Researcher: This site mixes acidic side chains with nonpolar patches and exposed loop backbone, so a binder has to cover the greasy parts without stranding the charges. The target is a putative restriction endonuclease domain-containing protein from Streptomycetaceae.

Target sequence: MIREQIGPVMHKLDCRAGSGNLDLPGSSNWYVPDLAVVPRELAKGGGALLPDQTFLVVEVTSDSNGDTDRIVKRRRYAEYGAPLYLLVDRQQRACTLYSVPGSLGYTKVDGPHPFGTPLALPEPFDLELDTSEL

Starting minibinder, 66 residues: GMTEEQIRARIRFYMKYKKPLMEELRRARSDEEMQRILEEAGAPYFAANVLGSPEGRRLLREALRQ

Here is the predicted structure of the unmutated complex.
Amino acid sequence: MIREQIGPVMHKLDCRAGSGNLDLPGSSNWYVPDLAVVPRELAKGGGALLPDQTFLVVEVTSDSNGDTDRIVKRRRYAEYGAPLYLLVDRQQRACTLYSVPGSLGYTKVDGPHPFGTPLALPEPFDLELDTSEL
Amino acid sequence: GMTEEQIRARIRFYMKYKKPLMEELRRARSDEEMQRILEEAGAPYFAANVLGSPEGRRLLREALRQ
């Protein structure tokens, strides 16, 4: 769904969307996001990428552990410099876009917006994401 | 820490995919200004890895001159 809507922009940027590992050096962990948009040439490698090598990371909350996505991963993605973090909260039925990562978290937030409200994805995407069927 | 090769690879990535940021760094007048620019632009991880050592600072300045 999200992948289909951003497909034309990904083609223009020579990027692809995938669900490969994002490494968190210096921690005992790594994440497998629901979606990460990365440069195509980096996606060809078999190794893990770093969050600051993505253009967008998407996490969809689960019934059992939404606070991990809402709080813990949000902080970690910002710490490691992921430019855009889109949280699709299926329990609250809302989307939030976090941007401008800093060492203490993202400094800009757009949301939460209930499903059905279009969500603007900023540069490099520059499109409105349809959230009605998330 | 990172090896010199790893630092160079990080710099090459930013030169290719973060060009407006790297152009702003080219105009910075000090390491402290570069640190501030990187943090404000949302690149705290790059700042920590590259500006956090004398070798990283030297390699970044060398790359920005070219």

Modeller: The structures and binding outcomes here are all predictions, with no measured affinities behind them. The starting design, our current lead, meets the target mainly through helices 1 and 4.

Researcher: Binder E40, in helix 3, grazes target V100, and loop residue G42 grazes target G81 and P101. What is the verdict on E40V/G42Y: tighter, looser or the same?

Modeller: Looser, by prediction, with no reliable pose. Tyrosine may crowd a turn suited to glycine, though E40V could also contribute.

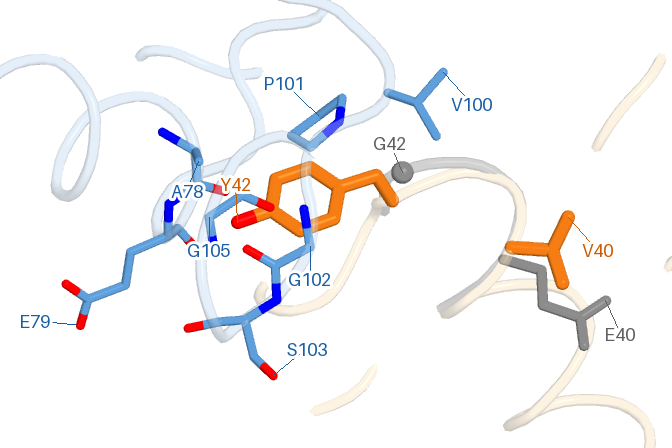
E40V/G42Y overlaid on the earlier pose near target V100 and P101, with old side chains gray, new ones orange and target residues blue. In every panel, a dashed line is a polar contact in that particular model; the description keeps to bonds found in a majority of the models.

Researcher: Binder Y14, in helix 1, hydrogen-bonds to target D52. Is Y14F a weaker or stronger partner?

Modeller: Apparently neither, in the prediction, so the current lead stays. F14 only brushes target D52 and Q53, and the pose shifts. Binder R10 trades its D52 salt bridge for contacts with target L42, while binder A9 gains target E41. Such gains may offset the losses, which include binder Y17 against target P39 and binder P44 against target G102.

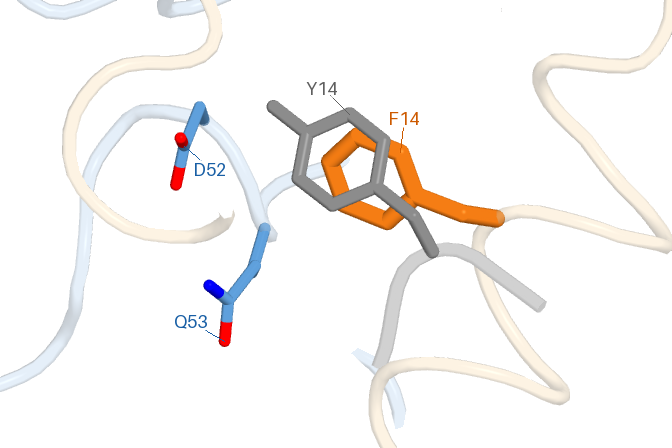
Y14F beside target D52 and Q53.

Researcher: Binder loop residue K18 lightly touches target D52 and P83, while G42 skims target G81 and P101. If I introduce K18R/G42T, does binding go down?

Modeller: Yes, predicted binding drops, and the placement is uncertain. Both glycine replacements accompany losses, suggesting a need for flexibility there, but neither is isolated.

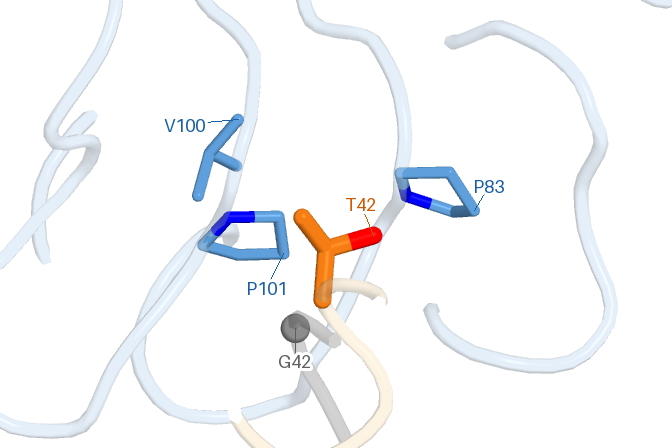
G42T near target P83, V100 and P101.

Researcher: In binder helix 1, R10 forms a salt bridge with target D52, and F13 rests against target L42 and Q53. Is R10L/F13L an improvement?

Modeller: No, it's a large predicted step backward, without a dependable pose. Leucine supplies neither the charge nor the broad ring, and either loss could matter.

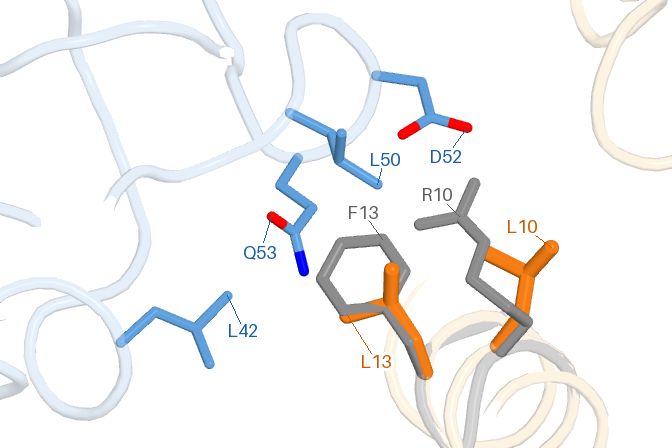
R10L/F13L overlaid on the earlier pose near target L42, L50, D52 and Q53.

Researcher: Binder K16, also in helix 1, forms a salt bridge with target E41. Does K16R reduce binding?

Modeller: Yes, it reduces computed binding, and no clear pose emerges. The charge is preserved, so arginine's larger, flatter tip may fit poorly among these particular neighbours.

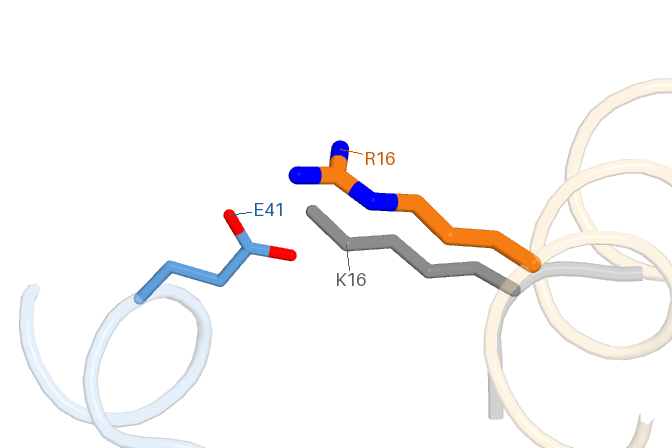
K16R overlaid on the earlier pose beside target E41.

Researcher: Binder F13 covers target L42 and Q53, and Y14 bonds to target D52. Explain what F13N/Y14A does.

Modeller: It impairs predicted binding and leaves the docking unresolved. Removing both rings probably takes too much packing surface from helix 1.

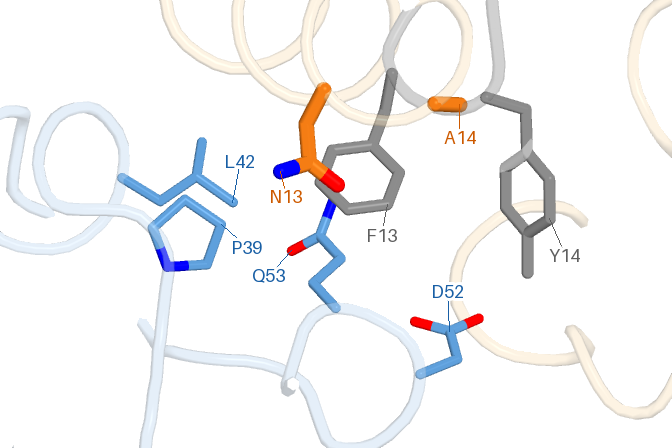
F13N/Y14A near target P39, L42, D52 and Q53.

Researcher: Binder Y45, in helix 4, lies against target Y80. Is Y45K tighter, looser or the same?

Modeller: Looser, as modelled, with no trustworthy pose. Despite the nearby acids, a flexible lysine seems a poor substitute for ring-to-ring packing.

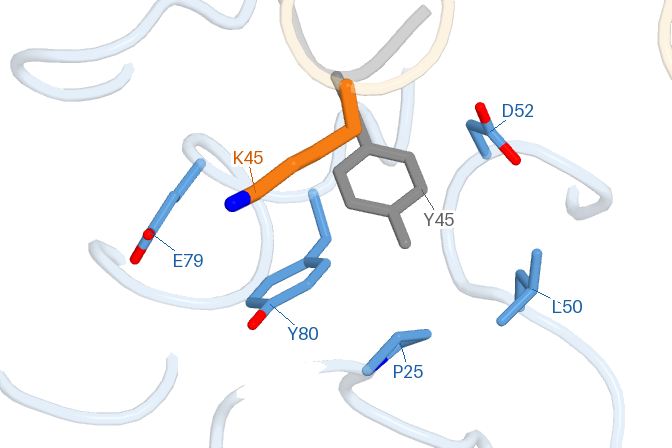
Y45K near target D52, E79 and Y80.

Researcher: Binder R10 and K16 pair with target D52 and E41. Binder A43, in the loop, grazes target P101, and P44, in helix 4, sits against target P101, G102 and S103. Is R10E/K16L/A43P/P44A weaker or stronger?

Modeller: Weaker, it appears from the prediction, and its position is unsettled. Both salt bridges lose their positive partner, and E10 might repel target D52, but the mutations can't be separated.

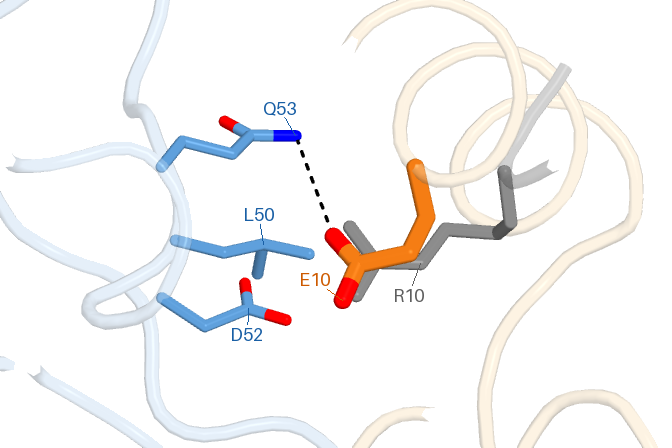
R10E near target L50, D52 and Q53.

Researcher: Binder Y14 bonds to target D52, K16 pairs with target E41, and A43 and P44 meet the target's P101 loop. With Y14F/K16R/A43Y/P44E, does binding go down?

Modeller: Yes, it is expected to drop, and no convincing pose forms. K16R alone already hurts this design, and E44 might additionally repel target E79.

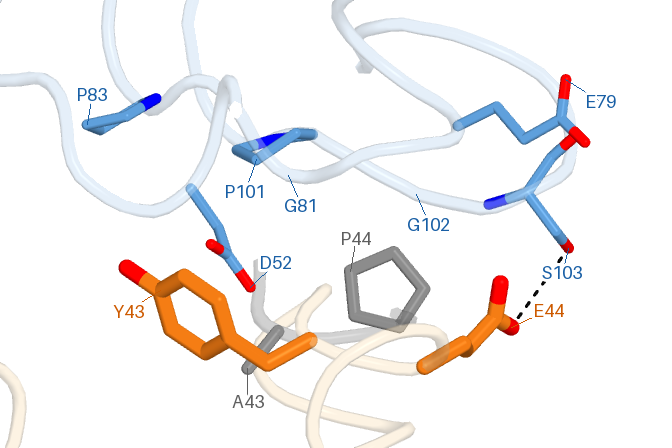
A43Y and P44E near target E79, P101, G102 and S103.

Researcher: Does F13M, replacing the binder ring against target L42 and Q53, improve on the current lead?

Modeller: No, it's a predicted step backward, with uncertain docking. Methionine is nonpolar too, so shape or rigidity probably matters in this setting.

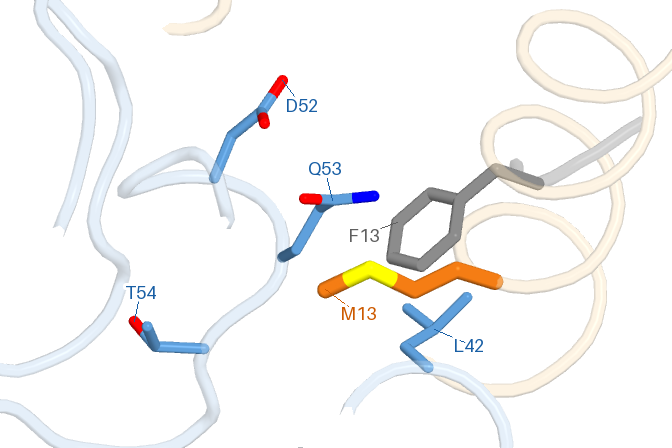
F13M near target L42, D52 and Q53.

Researcher: Binder A9, in helix 1, has no steady contact, and P44 lies along target P101, G102 and S103. Does A9E/P44H reduce binding?

Modeller: No, predicted binding increases greatly, and this becomes the current lead. H44 keeps those loop contacts, adds packing against target E79, and hydrogen-bonds to the backbone of target A78 and G102. Binder Y45 also reaches target D52. Histidine offers hydrogen bonding that proline cannot, a plausible explanation since E9 makes no steady contact, though neither mutation is tested alone.

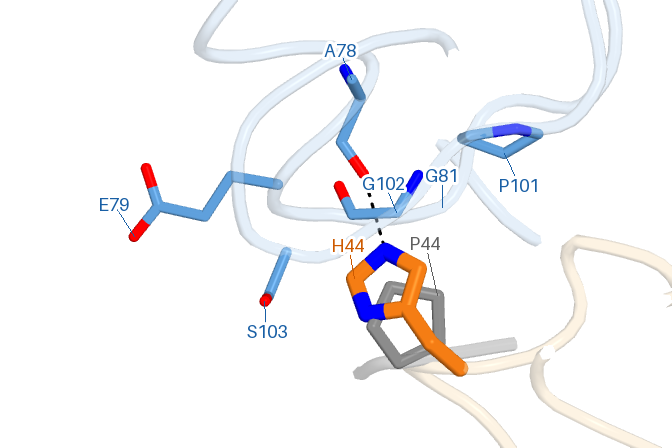
P44H among target A78, E79, P101, G102 and S103.

Researcher: Binder M2, in the N-terminal loop, has no lasting target contact. What does M2F do?

Modeller: It enhances computed binding, so the current lead now carries A9E/P44H plus M2F. F2 just reaches target L50, while binder Y45 loses target D52. The ring may shelter the leucine, but so light a touch hardly explains the gain.

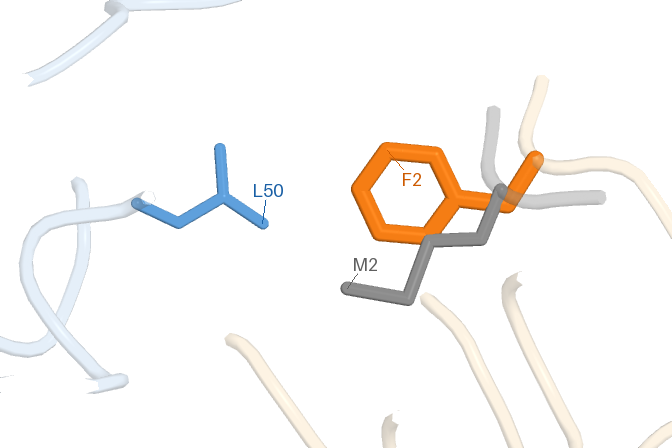
M2F beside target L50.

Researcher: Binder F13 now rests on target P39, L42 and Q53, and K16 still pairs with target E41. Your verdict on F13Y/K16R?

Modeller: Looser, by prediction. Y13 keeps the packing and adds a hydrogen bond to target Q53's backbone, while R16 keeps the salt bridge. The contacts don't explain the loss.

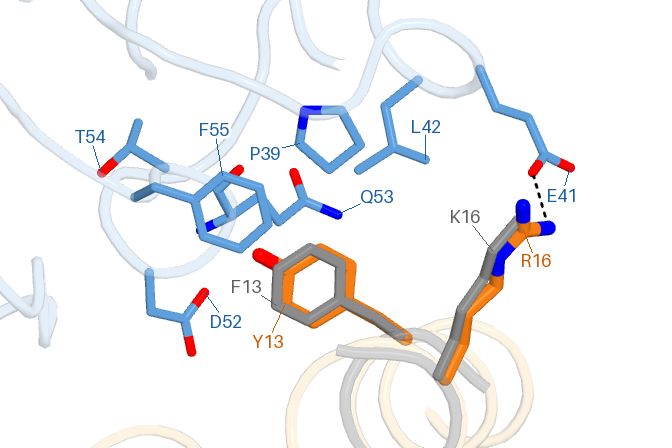
F13Y/K16R near target P39, E41, L42 and Q53.

Researcher: Starting from those same contacts, is F13I/K16R a weaker or stronger partner?

Modeller: Much weaker, the prediction suggests, with no reliable placement. With these neighbours, branched isoleucine may fail to fill the ring's space, and R16 may add to the trouble.

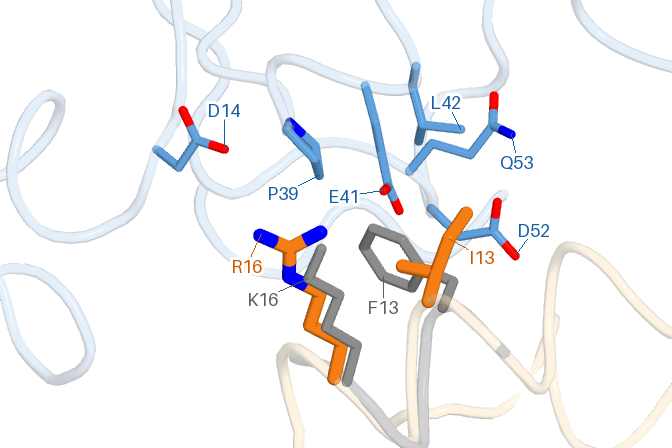
F13I/K16R near target P39, E41, L42 and Q53.

Researcher: In binder helix 4, Y45 leans on target Y80, and F46 brushes target D52. If I introduce Y45F/F46H, does binding go down?

Modeller: Yes, modelled binding drops sharply, and the pose becomes doubtful. Tyrosine's hydroxyl may matter, or the more polar histidine may disturb the helix's packing. This pair can't distinguish the two.

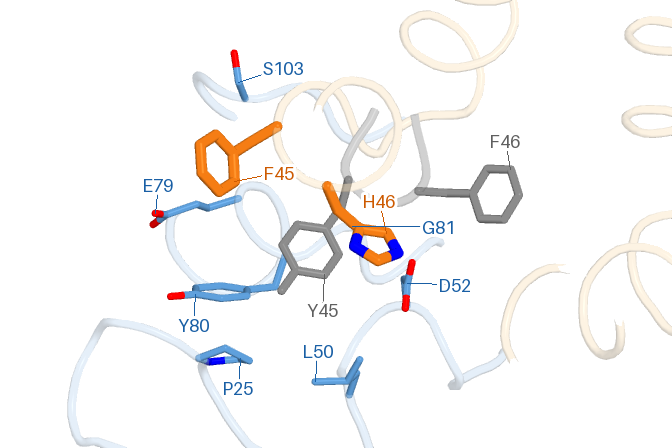
Y45F/F46H overlaid on the earlier pose near target D52, E79 and Y80.

Researcher: Binder F13 covers target P39, L42 and Q53, Y14 bonds to target D52, and K16 pairs with target E41. Binder N49, in helix 4, has no steady contact. Is F13I/Y14F/K16R/N49T an improvement?

Modeller: Yes, a predicted improvement, and it becomes the current lead. I13 nestles against target E41 and L42, F14 packs against target D52, and R16 forms a salt bridge with target D14. Binder R12 takes over the E41 bridge, and binder Y17 packs there too, although binder E9 comes close to that like charge. T49 makes no steady contact.

Since F13I/K16R alone does badly, Y14F, N49T or both change how it fits. Perhaps losing the hydroxyl lets helix 1 resettle, as the earlier shift with Y14F suggests.

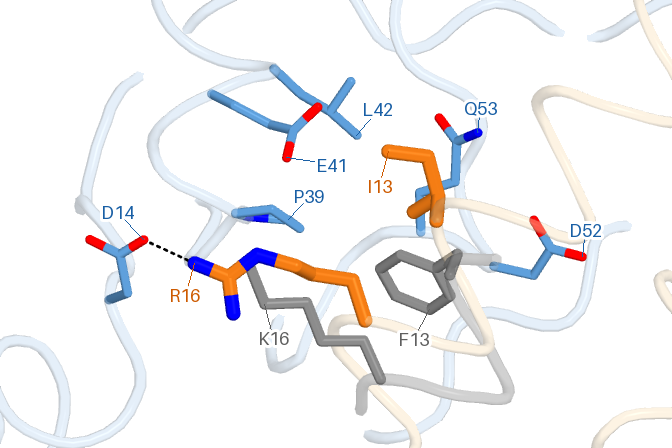
F13I and K16R near target D14, E41, L42 and D52.

Researcher: Which design is best overall?

Modeller: This last one, carrying M2F/A9E/F13I/Y14F/K16R/P44H/N49T. It is predicted to bind far better than the start, with a confidently modelled interface.

Final sequence: GFTEEQIRERIRIFMRYKKPLMEELRRARSDEEMQRILEEAGAHYFAATVLGSPEGRRLLREALRQ

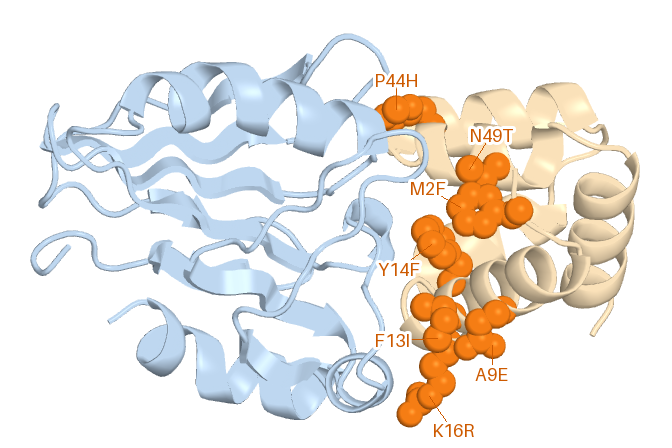
The final complex, with the target pale blue, the binder pale orange and side chains that differ from the start as orange spheres.

Researcher: So what does this target want from a binder?

Modeller: The predictions favor positive side chains along helix 1, with binder R10, R12 and R16 meeting target D52, E41 and D14 respectively. Between them they favor nonpolar packing from binder I13 and F14, with Y17 covering target P39, E41 and F55 and bonding to target D14. Binder F2 and R10 cover target L50, and K18 bonds to the backbone of target T54.

On helix 4, they favor a ring that can hydrogen-bond, like H44, at the backbone of target A78 and G102. They also favor keeping Y45 against target Y80, and F46, whose backbone bonds to target D52.

They disfavor lysine at binder position 45 and, more tentatively, replacing G42, removing R10's charge or stripping both rings from 13 and 14. Above all, avoid choosing binder positions 13, 14 and 16 independently: I13 and R16 are favored only in the company of F14 and T49.